# Side-chain choices in a minibinder against a YCII-related protein

The target was a YCII-related domain-containing protein from Actinomycetota.

Target sequence: MAQFLITYHGMGHPTPEMMEASRQAFFSWVETTGGAVTDPGAPVNFVAQLAAGEPAPAAEIAGYTIIQAESLDAARALLAEHPFIARGGTLQISECLGV

Starting minibinder: GEGEVRRLARLVERLTRRYARLVRQGEVDPMTDFTEIFVSLFLYMLQKARTREEAEFYARNLRGLLAIFAAMLDEDARAQEARRRASGQ

All structures and binding changes here were predicted computationally, and none was confirmed by measurement.

## Along the binder's second helix

In round 1, Asp33Gly sharply weakened predicted binding, so the starting design remained the current lead. Binder Asp33 had rested against target Met19 and formed a salt bridge with target Arg87. The variant could not be placed reliably, but glycine has no side chain for either job and may also have destabilized the helix.

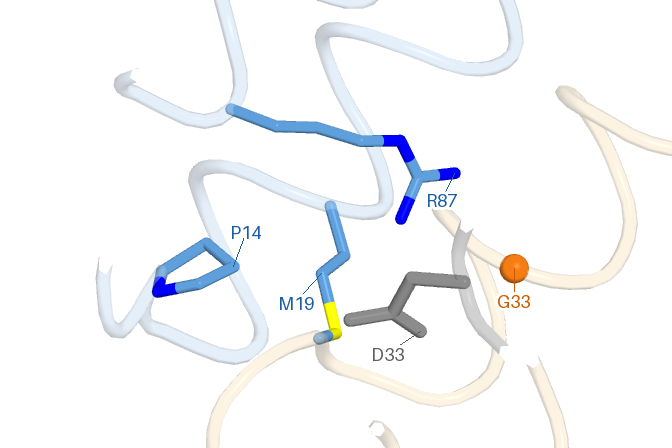
Asp33Gly overlaid on the earlier pose near target Met19 and Arg87, with the old side chain gray, the new residue orange and target residues blue. In every panel, a dashed line is a polar contact in that particular model; the discussion ignores those that don't recur across predictions.

Round 2 altered the binder by Ser40Glu. Its modelled grip stayed about the same, and the mutation was not kept. Serine had touched target Phe26, while glutamate reached Phe27 too, and binder Glu36 gained a salt bridge to target Arg23. The extra contacts brought no clear benefit.

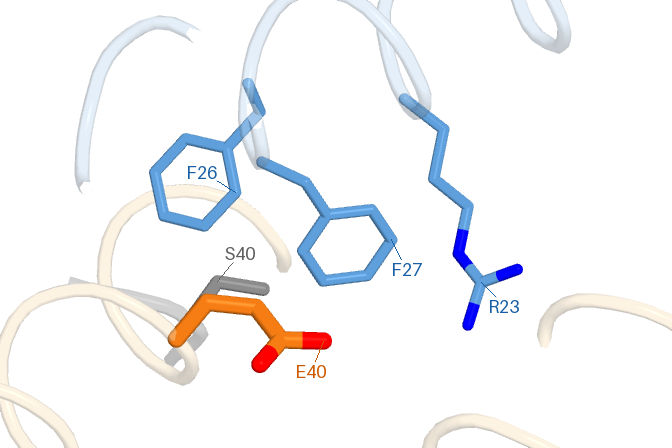
Ser40Glu with target Arg23, Phe26 and Phe27.

For Phe38Leu in round 3, predicted binding was much lower. The ring had lain against target Tyr8, Tyr64 and the Gly41 to Pro43 loop. No dependable binding mode emerged with leucine, which is hydrophobic but probably lacked the broad, flat surface this patch favored.

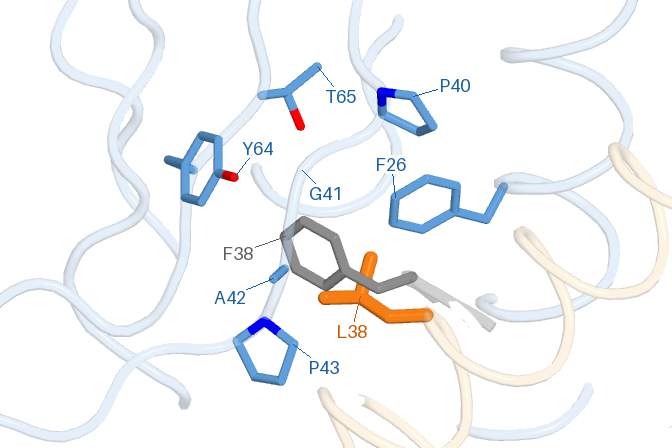
Phe38Leu with target Gly41, Ala42, Pro43 and Tyr64.

Round 4's Leu41Phe probably left the binder holding less tightly, going by the prediction. Leucine had fitted against target Val30 and Pro40. A rigid ring may have been too bulky there, although the variant's placement was too uncertain to show a clash.

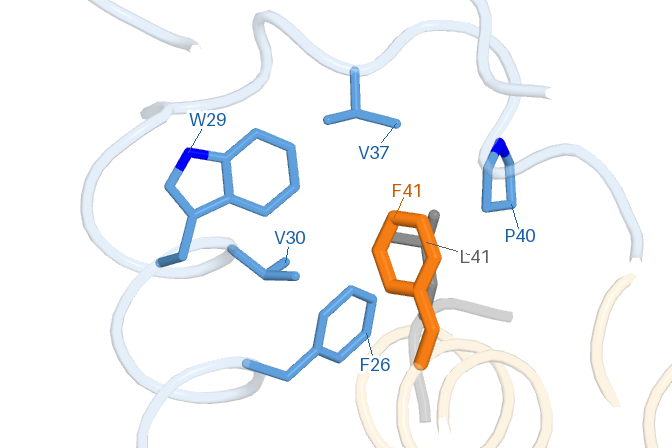
Leu41Phe with target Phe26, Trp29, Val30 and Pro40.

For Ile37His in round 5, expected binding was on par with the current lead's, and isoleucine stayed. Both side chains leaned on target Phe26, suggesting that the face of an imidazole ring could stand in for the aliphatic surface.

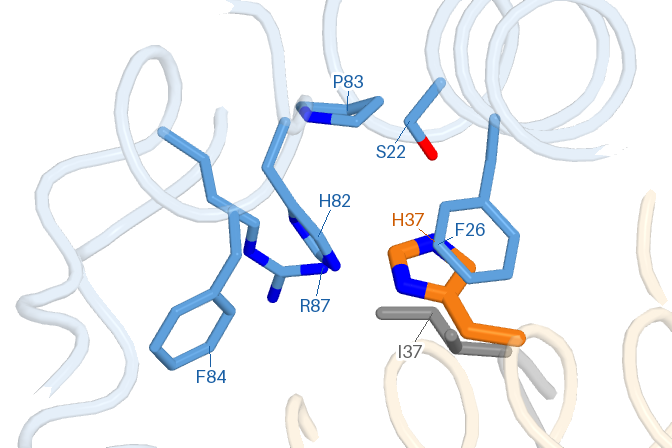
Ile37His with target Phe26, His82 and Phe84.

Round 6 tried Met31Leu, and the computed verdict was an impaired binder. Methionine had only grazed target Met11, Pro43, Val44 and Ala62, and the variant gave no trustworthy pose. Such light contacts did not explain the loss.

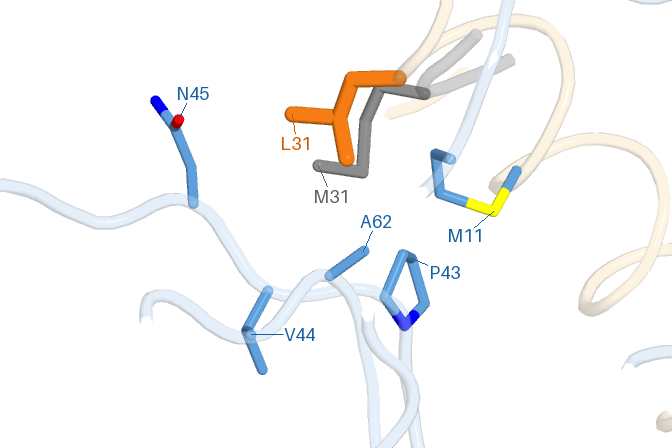
Met31Leu with target Met11, Pro43, Val44 and Ala62.

In round 7, Phe38Asp greatly weakened predicted binding. Its geometry was uncertain, but replacing the ring against target Tyr8, Pro43 and Tyr64 presumably meant losing packing and stripping water from a charge. Since leucine had also fared badly, the missing ring was the likelier common cause.

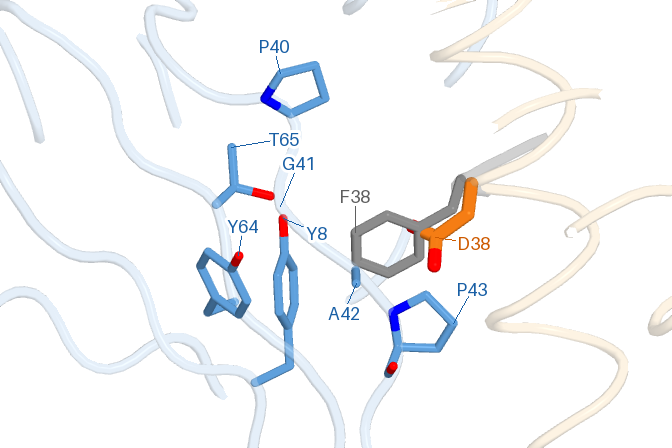
Phe38Asp overlaid on the earlier pose, with target Tyr8, Pro43 and Tyr64.

## The target's Pro40 loop and Phe26 helix

Round 8 altered the binder by Phe42His. Its predicted grip tightened greatly, and this variant became the current lead. Both rings contacted target Pro40. Elsewhere, binder Ser40 moved from target Phe26 to Arg23, binder Tyr44 traded target Gly34 for Phe27, and binder Asp33 lost its packing against target Arg87. A smaller, more polar ring may have suited the loop better, though the contacts did not settle why.

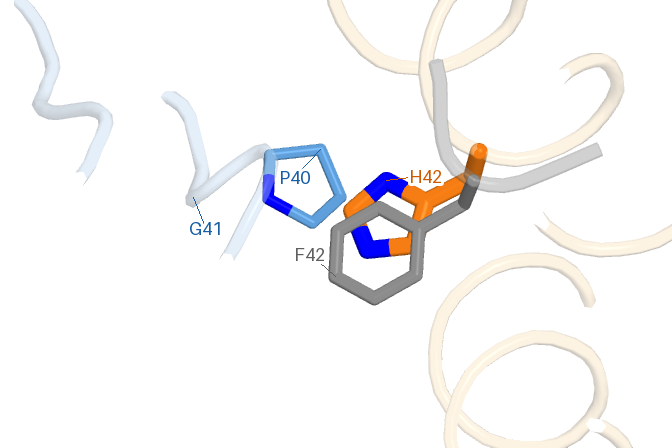
Phe42His with target Pro40 and Gly41.

For Glu36Leu in round 9, computed binding was much higher, making Phe42His + Glu36Leu the current lead. Glutamate had hydrogen-bonded to target Ser22, whereas leucine nestled against Ser22, Arg23 and Phe26. An aromatic ring and an arginine's aliphatic stem both offer nonpolar surface, and covering it plausibly outweighed the hydrogen bond. Binder Thr16, Val23 and Asp33 also picked up target Arg23, Glu20 and Pro14, respectively.

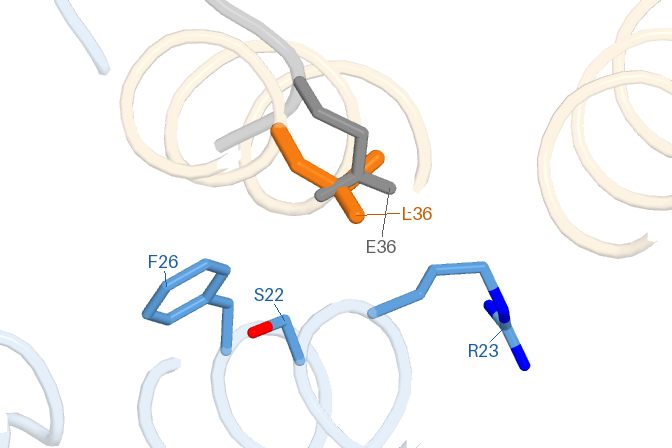
Glu36Leu with target Ser22, Arg23 and Phe26.

Round 10's Leu41Ile probably left the binder far less tightly attached, as modelled. In the current lead, leucine touched target Phe26, Trp29, Val30 and Pro40, and isoleucine kept all but Trp29. The residues are isomers, so shape was the likely issue: isoleucine branches closer to the backbone and fills a pocket differently.

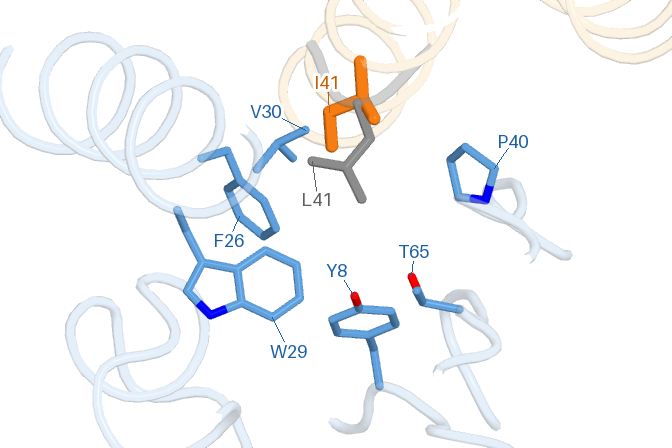
Leu41Ile with target Phe26, Trp29, Val30 and Pro40.

## The binder's first helix and aromatic contacts

For Val23Ala in round 11, expected binding was far weaker than the current lead's. From the binder's first helix, valine had covered target Pro16, Met19 and Glu20. Alanine merely brushed Pro16, and neighboring binder Arg24 lost its packing against target Glu20. A methyl group seemed too small to support this patch.

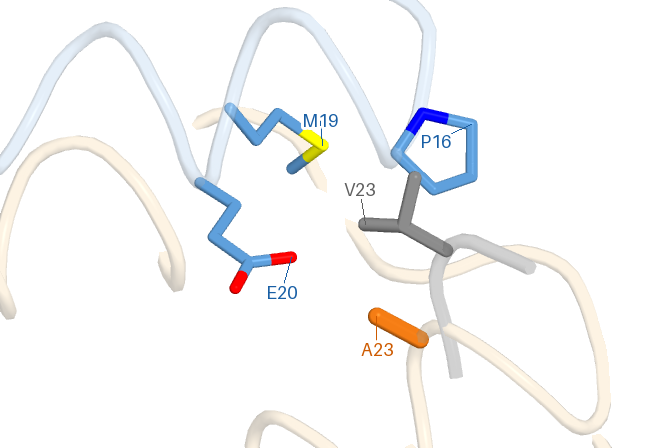
Val23Ala with target Pro16, Met19 and Glu20.

Round 12 tried the reversion His42Phe, and the predicted verdict was a badly impaired binder. Phenylalanine still met target Pro40, but binder Leu36 came away from target Ser22 and Arg23. Histidine was thus favored with either residue at binder position 36, perhaps through how it seated the helix.

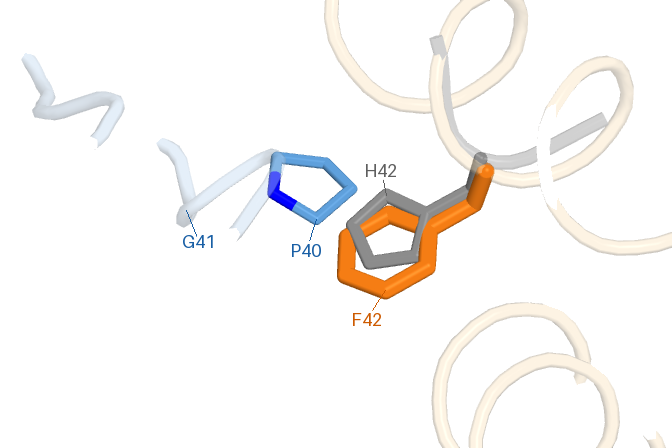
His42Phe with target Pro40 and Gly41.

In round 13, Phe34Trp weakened modelled binding. Phenylalanine, on the second helix, had occupied a pocket formed by target Tyr8, Met11, Pro43, Ala62, Gly63 and Phe84. Tryptophan exchanged Gly63 for Phe26 and hydrogen-bonded to the Ala62 backbone. However, binder Tyr19 and Val23 lost target Met19, so the larger ring may have displaced the first helix.

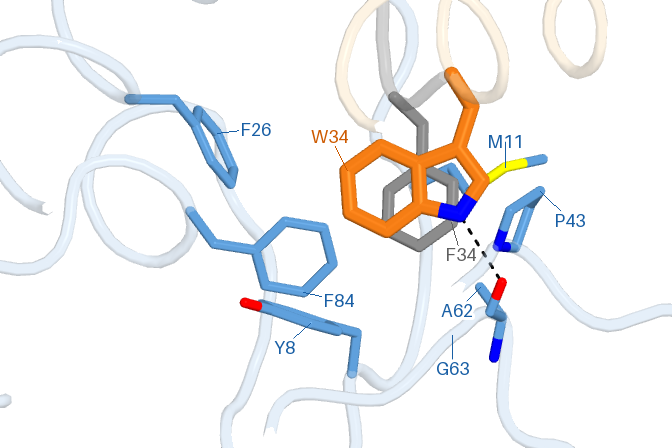
Phe34Trp with target Tyr8, Met11, Phe26, Ala62 and Phe84.

Round 14 altered the binder by Tyr44Arg. Its computed grip loosened markedly. Tyrosine had lain across target Phe27, Val30 and Glu31, and arginine kept Phe27 and Val30 while forming a salt bridge with Glu31. Meanwhile, binder Leu36 lost target Ser22 and Phe26. The charge pair apparently could not make up for the ring and the packing lost elsewhere.

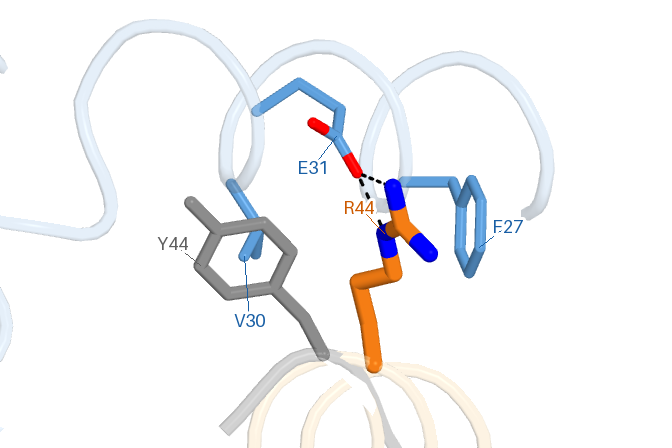
Tyr44Arg with target Phe27, Val30 and Glu31.

For Arg24Thr in round 15, predicted binding was far lower. Arginine had both packed against target Glu20 and formed a salt bridge with it, whereas threonine offered only a hydrogen bond. Length and positive charge probably both helped opposite this acidic residue.

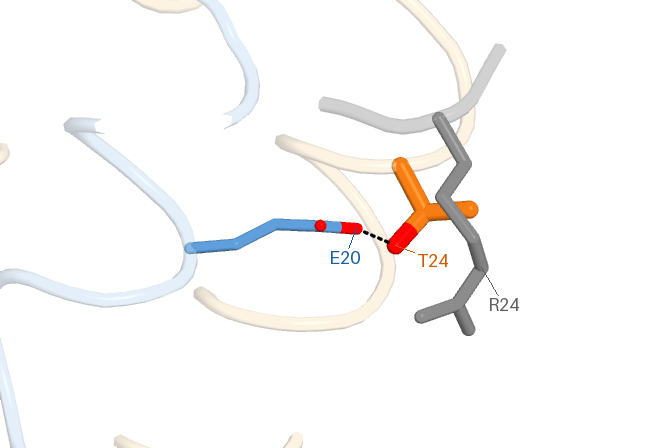
Arg24Thr with target Glu20.

Round 16's Val23Leu probably left the binder holding much less tightly, according to the prediction. Leucine retained target Pro16 and Met19 but lost Glu20, against which binder Arg24 also stopped packing. With alanine disfavored too, the site appeared to need something close to valine's size and shape.

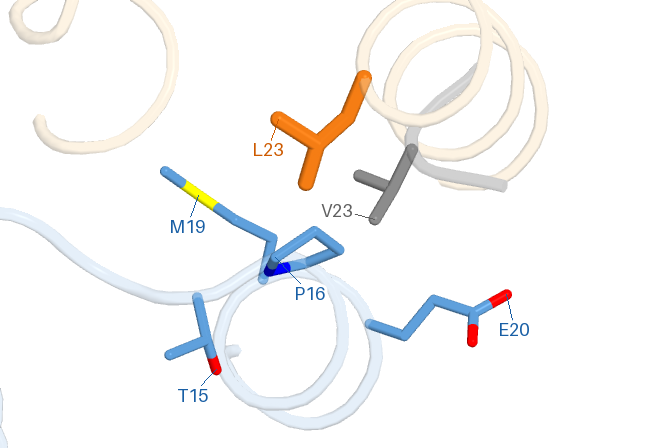
Val23Leu with target Pro16, Met19 and Glu20.

## Target pockets facing the second helix

For Leu41Arg in round 17, expected binding was far weaker than the current lead's. Arginine hydrogen-bonded to target Thr33 and the backbones of Val30 and Gly34, but gave up leucine's contacts with target Phe26 and Trp29. Taken with phenylalanine and isoleucine, this suggested a hydrophobic site that was selective about shape.

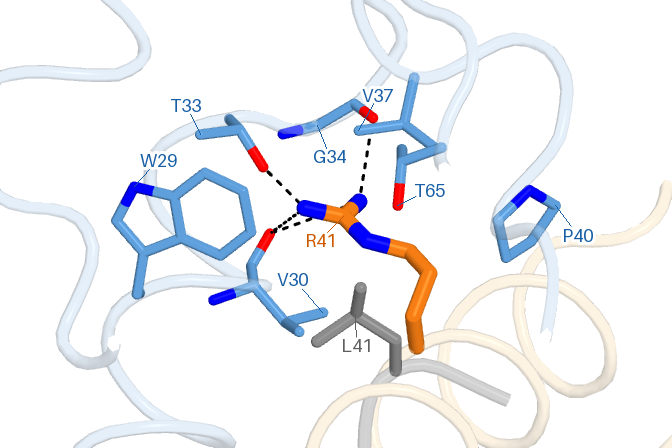
Leu41Arg with target Trp29, Val30, Thr33 and Gly34.

Round 18 tried Asp33Glu, and the modelled verdict was an impaired binder. Glutamate preserved the hydrogen bond to target Ser22 and the salt bridge to Arg87 but lost Pro14, while binder Tyr19 and Val23 separated from target Met19. The extra methylene may have kept the polar bonds at the expense of nearby packing.

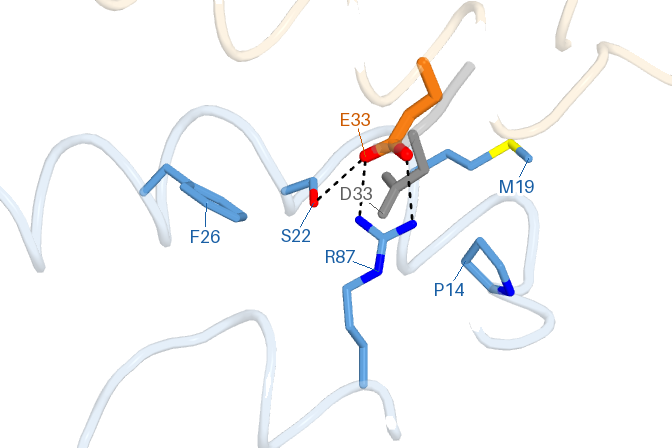
Asp33Glu with target Pro14, Met19, Ser22 and Arg87.

In round 19, Phe34Ser severely weakened predicted binding. Of the target pocket around the ring, serine reached only Met11, losing Tyr8, Pro43, Ala62, Gly63 and Phe84. The small polar side chain presumably left a hydrophobic cavity unfilled.

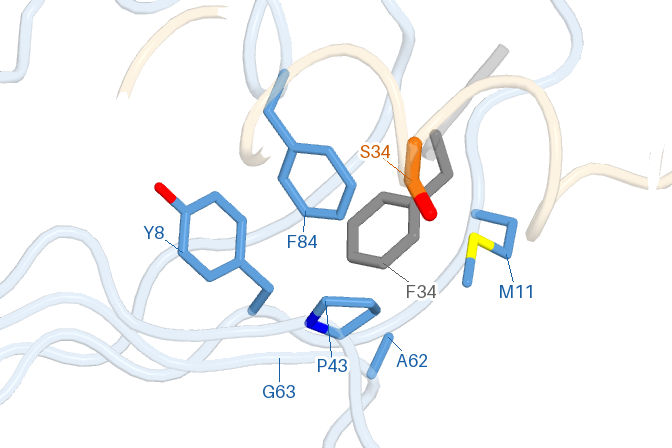
Phe34Ser with target Tyr8, Met11, Pro43 and Phe84.

## What this target wants from a binder

The best design was Glu36Leu + Phe42His, predicted to bind far better than the start.

Final sequence: GEGEVRRLARLVERLTRRYARLVRQGEVDPMTDFTLIFVSLHLYMLQKARTREEAEFYARNLRGLLAIFAAMLDEDARAQEARRRASGQ

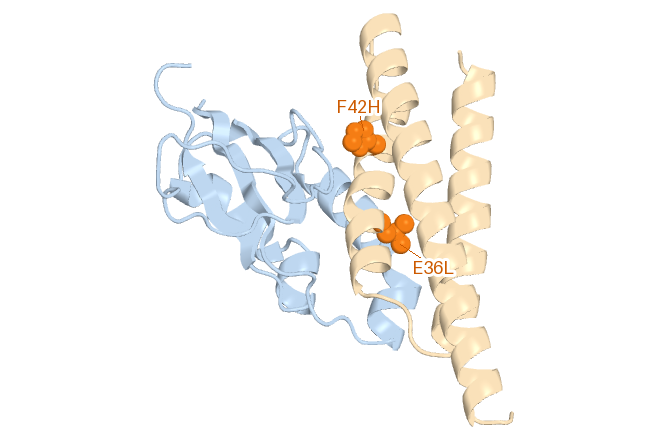
The final complex, with the target pale blue, the binder pale orange and the side chains changed by Glu36Leu + Phe42His as orange spheres.

The predictions favored a largely hydrophobic face on the binder's second helix. Binder Phe34 filled the pocket around target Tyr8 and Phe84, and binder Phe38 covered the adjoining loop. Binder Leu36, Leu41 and Tyr44 lined the target helix from Ser22 to Glu31, while binder Val23, on the first helix, fitted against target Pro16 and Met19.

Polar side chains were favored at particular binder sites: a short acid at 33 facing target Ser22 and Arg87, arginine at 24 facing target Glu20, and histidine rather than phenylalanine at 42 beside target Pro40. Binder positions 37 and 40 each tolerated the one alternative tried, while 31 preferred methionine to leucine.

The predictions argued against shrinking binder Phe34 or Phe38, enlarging Phe34, resizing Val23 or Asp33, and reshaping Leu41. They also disfavored arginine at binder positions 41 and 44, where new polar bonds came with lost hydrophobic packing.